Biochemist: The target is a glycosyl transferase family 1 domain-containing protein from unclassified Ignavibacteria.

Target sequence: MEYLSIADVCIAPDQPNGLNEYLTLIKVMEYMKAKKPFVSFDLKETRDLAKGSGLYADSLDDFIQKILKIIDDPQLAAKLGKEGKAIIENEYLWEHSEKKLLSLYTKLLQ

Starting binder sequence: MNVLEEALELAKDLVKEAMERVSNDDDLYFVLNLKKKFRKVKSKSLRLVKKAKKNGDVSEEIAEEFEELTEEAIKIAVALYLFLEKKRKQ

The predicted pose of the binder on its target:
């Protein structure tokens, strides 16, 4: 059985209501383009963007357990990565994600 | 308490537990290397907090550094969890 390394799991541990929120969305989009599974904290904007292509955590312990879940399950990792890539490659969905990211960035800078 | 602080506290506890489970030289090198990485992340986080206080705000660059340190702390914790799980199975 093949195991993924920690380096194969992308991480977006963003903090709510901070400058990091828009940076996290950019990182998640890059993970999806790279066909990589990721774990993020459960934020509405991240979940709206990536939908079922990521694992979302509500605590640090939950975050780590979800990283371990992906590491132990290469089929899950591949499924999440494929779903994320499909979402990003949809030109219509990508365009909406960029507009959401720009809107969030503008809101945070005010 | 922010996620970086939580991750560093968790990593600290996991290093202590991992040191108790070291059973050969390969284990020792592995755990000591992670302990060294943990100390570097902690030191950097303390300097970054001082930098943020001196500036009076959290710039985009400072926020990025905090997130990078948080990622690093979480990866250290995961590596230690994997080591401890391997030892539990033996």
């Amino acid at each position: 059985m093949e195991y993924l390394s920690i380096a194969d799991v992308c991480i977006a541990p963003d903090q709510p209501n901070g400058l990091n929120e828009y940076l996290t969305l950019i990182k998640v989009m890059e993970y999806m383009k790279a066909k990589k599974p990721f774990v993020s904290f459960d934020l509405k904007e991240t979940r709206d963007l990536a939908k079922g292509s990521g694992l979302y955590a509500d605590s640090l312990d939950d975050f780590i357990q979800k990283i371990l879940k992906i590491i132990d399950d290469p089929q899950l990792a591949a499924k999440l990565g494929k779903e994320g890539k499909a979402i990003i490659e949809n030109e219509y969905l990508w365009e909406h994600s960029e507009k959401k990211l720009l809107s969030l960035y503008t809101k945070l800078l005010q | 308490m922010n996620v970086l602080e939580e991750a560093l506290e968790l990593a600290k506890d996991l290093v202590k537990e991992a040191m108790e489970r070291v059973s050969n030289d390969d284990d020792l090198y592995f755990v000591l290397n992670l302990k060294k990485k943990f100390r570097k992340v902690k030191s950097k986080s303390l300097r970054l907090v001082k930098k943020a206080k001196k500036n009076g705000d959290v710039s985009e660059e400072i926020a990025e550094e905090f997130e990078e340190l948080t990622e690093e702390a979480i990866k250290i914790a995961v590596a230690l969890y994997l080591f401890l799980e391997k030892k539990r199975k033996q």

Structural biologist: Every structure and binding change here is a computational prediction, not an observation.

Biochemist: Take phenylalanine in place of the binder's Glu71, which rests on target Ile11 and Pro13 and forms a salt bridge with Lys27. Is affinity likely to rise or fall?

Structural biologist: Likely to fall sharply, and no reliable complex emerges. The ring cannot pair with the lysine and may be too bulky here.

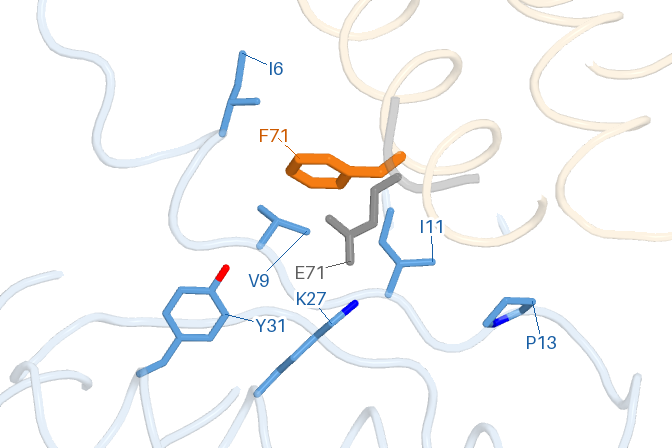
Phenylalanine in place of Glu71 near target Ile11, Pro13 and Lys27, with the old side chain gray, the new one orange and target residues blue. Here and below, any dashes link polar atoms that lie close in one sampled model; a bond that most other predictions lack is treated as absent in the text.

Biochemist: Next, alanine in place of Val3, isoleucine in place of Val58 and lysine in place of Glu60. Val3 contacts target Phe41, the other two graze Leu19, and Glu60 also brushes Leu23. Is this mutant a downgrade?

Structural biologist: Yes, a large predicted downgrade, with no dependable pose. Alanine may give up packing against Phe41, but the substitutions cannot be judged separately.

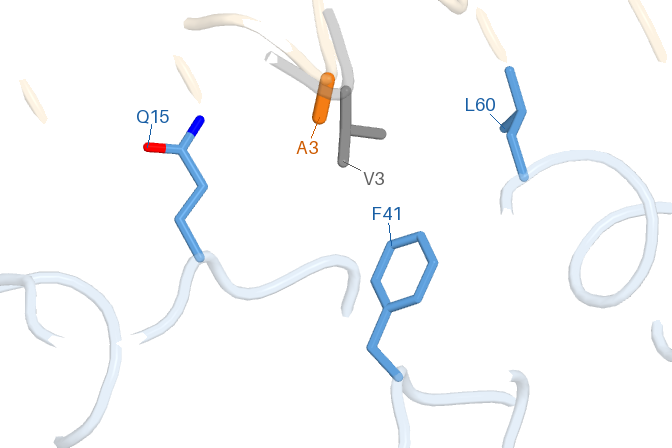
Alanine in place of Val3, overlaid on the parent pose, near target Gln15, Phe41 and Leu60.

Biochemist: Leu10 lightly touches target Leu60 and Ile64. Which way would glutamine in place of Leu10 move binding?

Structural biologist: Steeply downward in the prediction, leaving the pose uncertain. Such light contact hardly explains that; perhaps the leucine also supports the binder's own fold.

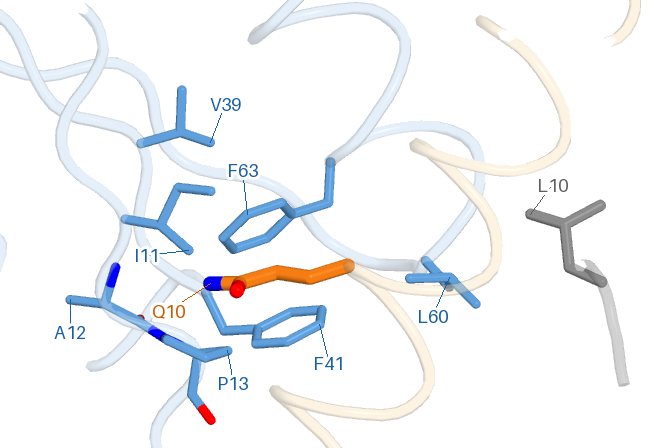
Glutamine in place of Leu10, overlaid on the parent pose, near target Phe41, Leu60 and Phe63.

Biochemist: Ser59, in a binder loop, just reaches target Leu19. Is the mutant with leucine in place of Ser59 predicted to bind better?

Structural biologist: No, predicted comparable, so serine stays. The leucine finds no lasting target contact, which probably leaves it little to add.

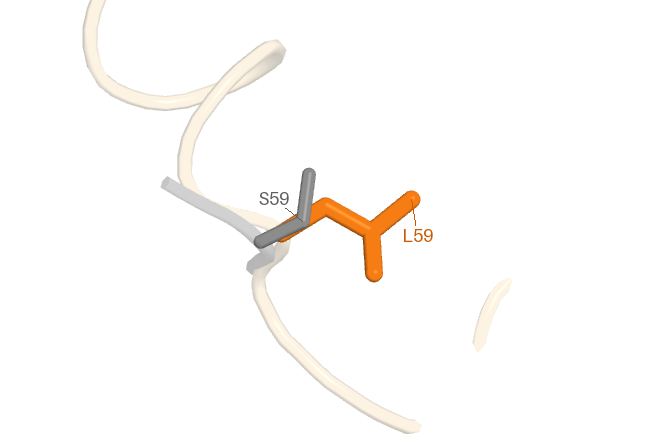
Leucine in place of Ser59, with no target residue close enough to draw.

Biochemist: Ala7, in the first helix, skims target Leu60. Claim: leucine in place of Ala7 makes a better binder. Agree or disagree?

Structural biologist: Disagree; predicted binding is far worse, without a credible pose. There may be no room for a larger side chain.

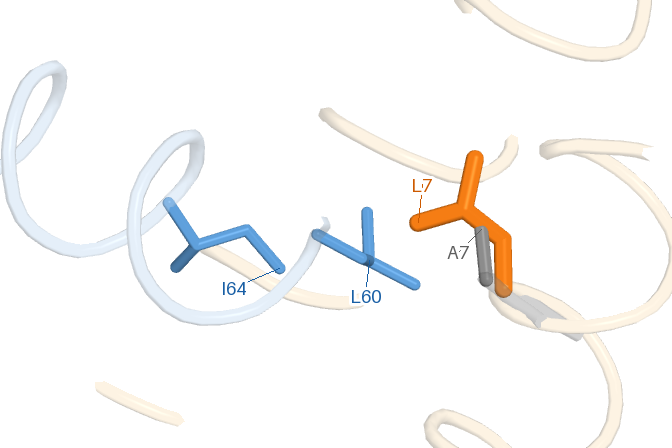
Leucine in place of Ala7 near target Leu60 and Ile64.

Biochemist: Back to Glu71 and its contacts with target Ile11, Pro13 and Lys27. How does aspartate in place of Glu71 stack up against the parent sequence?

Structural biologist: Behind it, as modelled. Aspartate keeps Ile11 but loses Pro13 and the salt bridge, presumably because it is shorter. Elsewhere, binder Val3 gains target Asp14, while binder Leu82 leaves target Ile6.

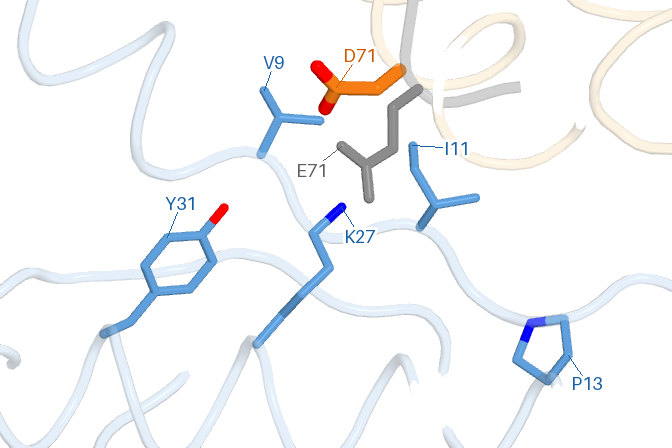
Aspartate in place of Glu71 near target Ile11, Pro13 and Lys27.

Biochemist: Now valine in place of Ala63, alanine in place of Glu67 and alanine in place of Leu82. Ala63 makes a backbone hydrogen bond to target Asn20, Glu67 touches Pro13 and pairs with Lys27, and Leu82 lies against Ile6 and Leu68. Gain or loss?

Structural biologist: Likely neither; predicted affinity holds, and the parent sequence stays. Both alanines make only faint contact, but Val63 settles against target Leu19 and Leu23, and binder Val78 reaches Leu68. The new nonpolar packing may offset the losses.

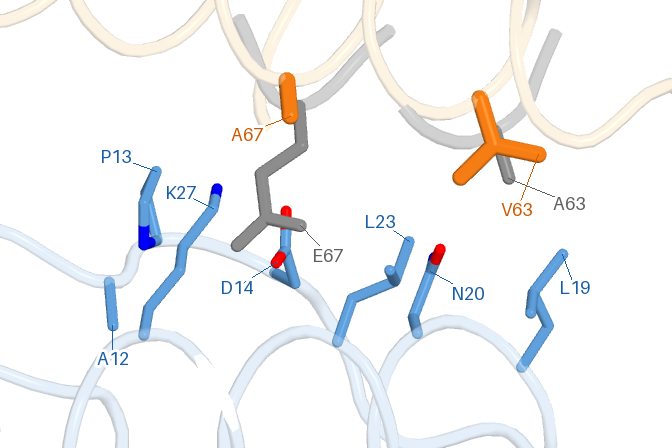
Alanine in place of Glu67 and valine in place of Ala63 near target Pro13, Leu19, Leu23 and Lys27.

Biochemist: Consider methionine in place of Leu10, asparagine in place of Glu64 and valine in place of Ala77. Leu10 grazes target Leu60 and Ile64, Glu64 leans on Leu23, and Ala77 brushes Ile64. A step down?

Structural biologist: Yes, a big one in the prediction, with no convincing complex. Asparagine and valine both suit helices less well than the residues they replace, which might contribute.

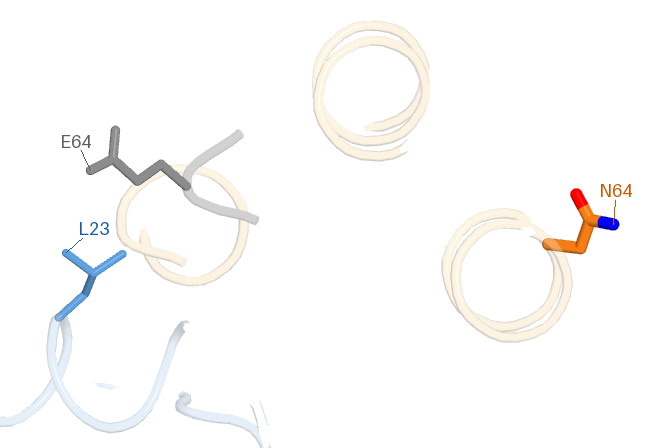
Asparagine in place of Glu64, overlaid on the parent pose, near target Leu23.

Biochemist: What about threonine in place of Glu6, proline in place of Glu67 and glutamate in place of Lys75? Glu6 skims target Leu60, Glu67 meets Pro13 and Lys27, and Lys75 lies along Ile6 and Ile11. Where does binding go?

Structural biologist: Far down, by prediction, and the placement is unreliable. Proline could disrupt the third helix, though the charge reversal at position 75 is also suspect.

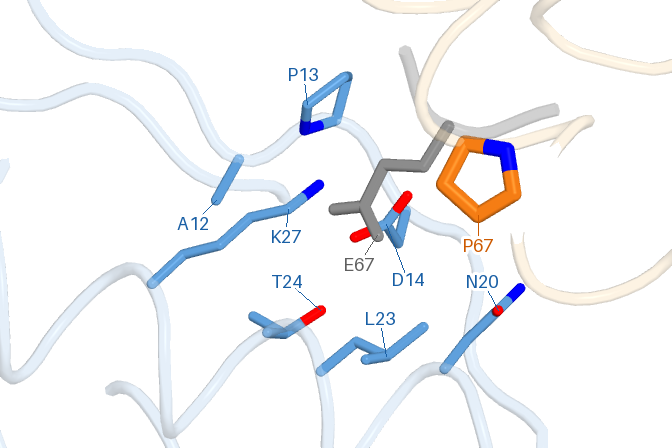
Proline in place of Glu67 near target Pro13, Leu23 and Lys27.

Biochemist: Take tyrosine in place of Glu6 and glutamate in place of Leu10, both grazing target Leu60, plus glutamate in place of Lys75, beside Ile6 and Ile11. Is this the better binder?

Structural biologist: No, predicted much worse, with no trustworthy pose. Putting carboxylates beside nonpolar target surfaces may be costly, but no substitution is isolated.

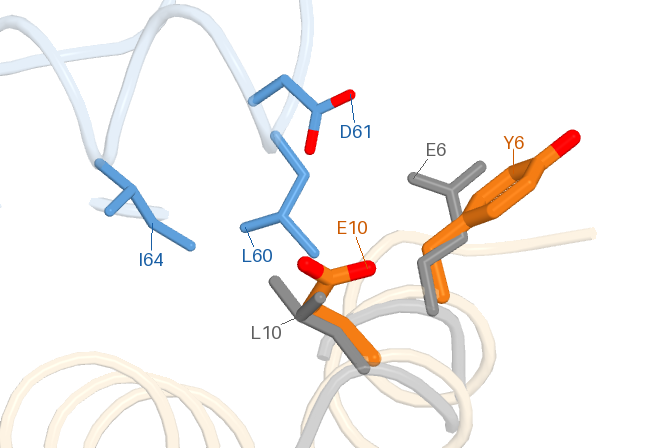
Glutamate in place of Leu10 and tyrosine in place of Glu6 near target Leu60, Asp61 and Ile64.

Biochemist: Claim: methionine in place of Glu67, the residue that touches target Pro13 and bridges to Lys27, improves binding. Do you agree?

Structural biologist: Agreed, it is predicted to bind better, and becomes the parent sequence. Methionine keeps Pro13 and Lys27 and adds Asp14 and Leu23, while binder Glu60 also settles on Leu23. Broader packing seems worth more here than the salt bridge.

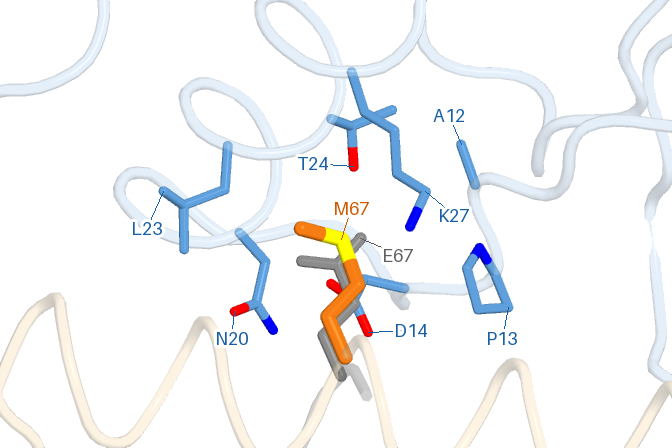
Methionine in place of Glu67 near target Pro13, Asp14, Leu23 and Lys27.

Biochemist: Next, threonine in place of Lys40, isoleucine in place of Val58 and phenylalanine in place of Ile74. Lys40 has no regular target contact, Val58 grazes Leu19, and Ile74 sits against Pro13, Leu60 and Phe63. How does it compare?

Structural biologist: Far behind in predicted binding, with the pose unresolved. Position 74 is the most involved in the interface, so crowding there is plausible.

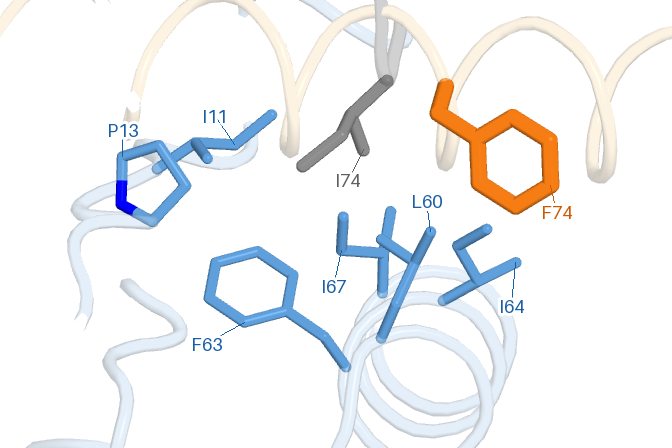
Phenylalanine in place of Ile74, overlaid on the parent pose, near target Pro13, Leu60 and Phe63.

Biochemist: Now phenylalanine in place of Ile74 with isoleucine in place of Val3 and alanine in place of Val78. Val3 contacts target Gln15 and Phe41, and Val78 contacts Ile6, Ile64 and Ile67. Is affinity gained or lost?

Structural biologist: Likely lost, heavily, and again no reliable complex forms. Shrinking position 78 does not appear to make room for the ring.

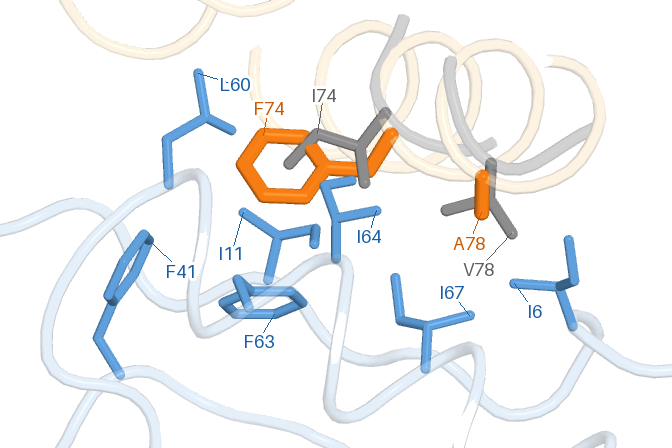
Phenylalanine in place of Ile74 and alanine in place of Val78 near target Ile6, Phe63, Ile64 and Ile67.

Biochemist: And phenylalanine in place of Ile74 alone, against target Pro13, Leu60 and Phe63? Should I count it a downgrade?

Structural biologist: Yes, a severe predicted downgrade, with no settled pose. This substitution could account for both preceding results by itself. The site apparently accommodates isoleucine but not a larger, rigid ring.

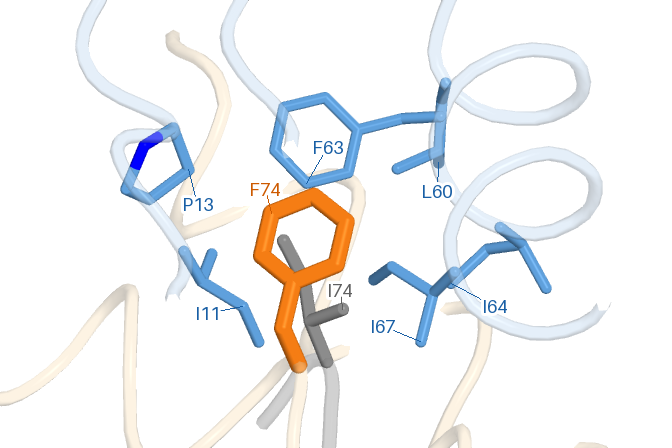
Phenylalanine in place of Ile74 near target Ile11, Pro13, Leu60 and Phe63.

Biochemist: Consider glutamine in place of Glu6, tryptophan in place of Met67 and alanine in place of Val78. Glu6 rests on target Leu60, Met67 on Pro13, Asp14, Leu23 and Lys27, and Val78 on Ile6, Ile64 and Ile67. Which direction does binding take?

Structural biologist: Upward, as computed, making this the parent sequence. Trp67 keeps methionine's partners and adds target Ala12 and Thr24. Gln6 only skims Gln15 and Leu60, and Ala78 retains just Ile6. Binder Leu10 and Val58 gain packing, and Lys75 hydrogen-bonds to the backbone of target Ala7, though binder Glu60, Ala63 and Glu64 lose contacts. The broad indole may drive the gain, but it is not isolated.

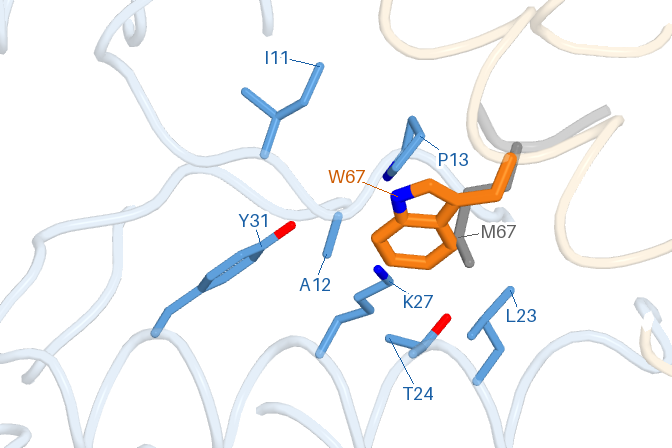
Tryptophan in place of Met67 near target Ala12, Pro13, Leu23, Thr24 and Lys27.

Biochemist: Next, threonine in place of Val58, arginine in place of Lys75 and glutamine in place of Ala77. Val58 contacts target Leu19, and Ala77 brushes Ile64. Lys75 lies on Ile6 and Ile11 and bonds to the backbone of Ala7 and Val9. Is this predicted to be better?

Structural biologist: No, predicted far worse. Thr58 loosens from Leu19, Arg75 trades the Ala7 hydrogen bond for one to Ile6, and Gln77 presses on Ile64. These modest shifts do not explain so large a drop.

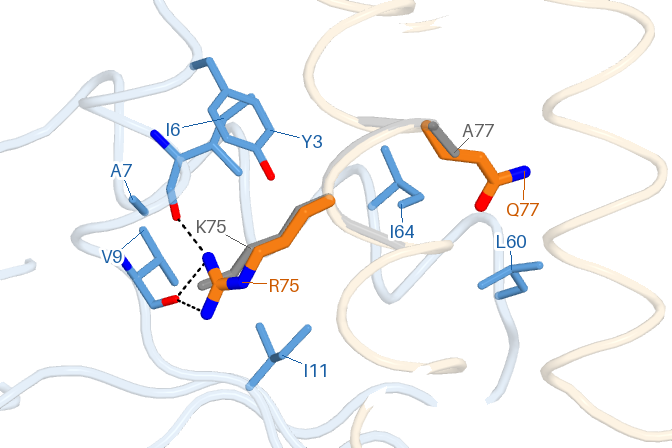
Arginine in place of Lys75 and glutamine in place of Ala77 near target Ile6, Ala7, Val9 and Ile64.

Biochemist: Take lysine in place of Arg21, isoleucine in place of Val58 and phenylalanine in place of Trp67. Arg21 has no steady target contact, Val58 meets Leu19, and Trp67 spans Ala12 to Asp14, Leu23, Thr24 and Lys27. Claim: this mutant binds better.

Structural biologist: I disagree; it is predicted to bind worse. Phe67 loses target Asp14, Thr24 and Lys27. Lys21 stays clear, and Ile58 only grazes Asn17 and Leu19, though binder Ala63 regains Leu19. The smaller ring's reduced coverage is a plausible cause.

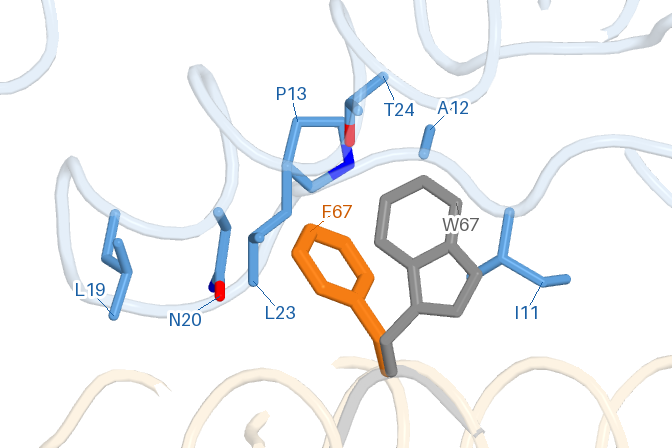
Phenylalanine in place of Trp67 near target Ala12, Pro13, Leu23 and Thr24.

Biochemist: Now aspartate in place of Glu71, arginine in place of Tyr81 and arginine in place of Glu85. Here Glu71 touches only target Ile11. Tyr81 contacts Ile64, Gln65 and Leu68, hydrogen-bonding to Gln65, and Glu85 has no lasting partner. How does it stack up?

Structural biologist: Ahead in predicted binding, so it is kept. Arg81 retains target Ile64 and forms a salt bridge with Asp61, while Arg85 forms one with Asp72. That charge pairing probably helps, although neither arginine is isolated. Asp71 keeps Ile11 and may cost less than before because the Lys27 bridge is already absent.

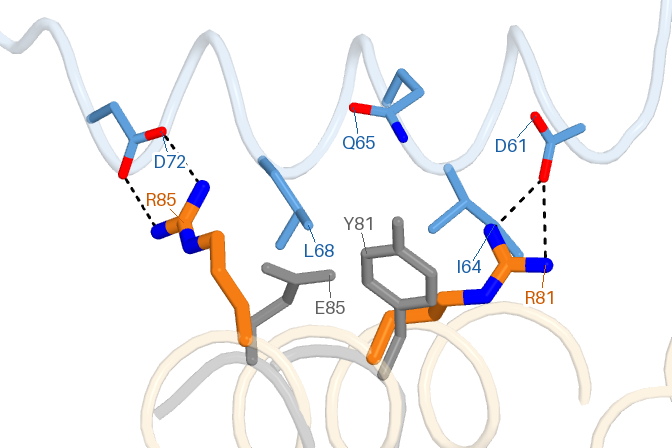
Arginine in place of Tyr81 and of Glu85 near target Asp61, Ile64 and Asp72.

Biochemist: Which design is best overall?

Structural biologist: That last mutant, with a confidently modelled interface and far better predicted binding than the starting design.

Final binder sequence: MNVLEQALELAKDLVKEAMERVSNDDDLYFVLNLKKKFRKVKSKSLRLVKKAKKNGDVSEEIAEEFWELTDEAIKIAAALRLFLRKKRKQ

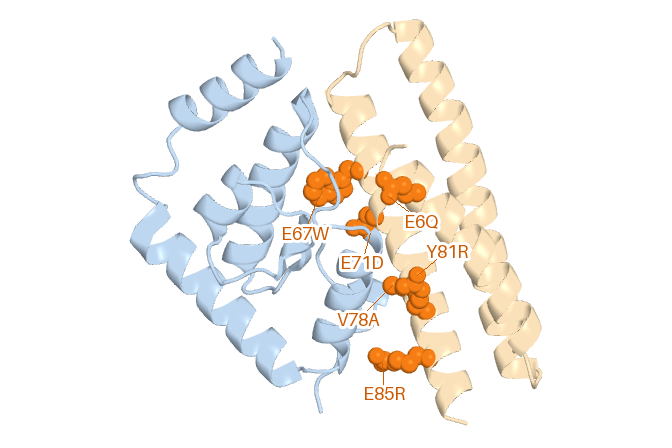
The whole final complex, with the target pale blue, the binder pale orange and side chains that differ from the start as orange spheres.

Biochemist: What does this target want from a binder?

Structural biologist: The predictions favor an interface carried mainly by the third helix. Position 67 suits a large, mostly nonpolar residue, with tryptophan covering the target surface between Pro13 and Lys27. Position 74 suits isoleucine against target Ile11, Leu60 and Phe63. Lysine at 75 combines packing with hydrogen bonds to the target backbone, and arginines at 81 and 85 complement target Asp61 and Asp72. An acidic residue fits at 71, and alanine suffices at 78 in this combination. From the first helix, Val3 and Leu10 add packing on target Phe41 and Leu60.

They disfavor phenylalanine at binder positions 71 and 74, leucine at 7 and glutamine at 10. Proline at 67 and glutamate at 75 also look risky, though that evidence comes only from combined substitutions.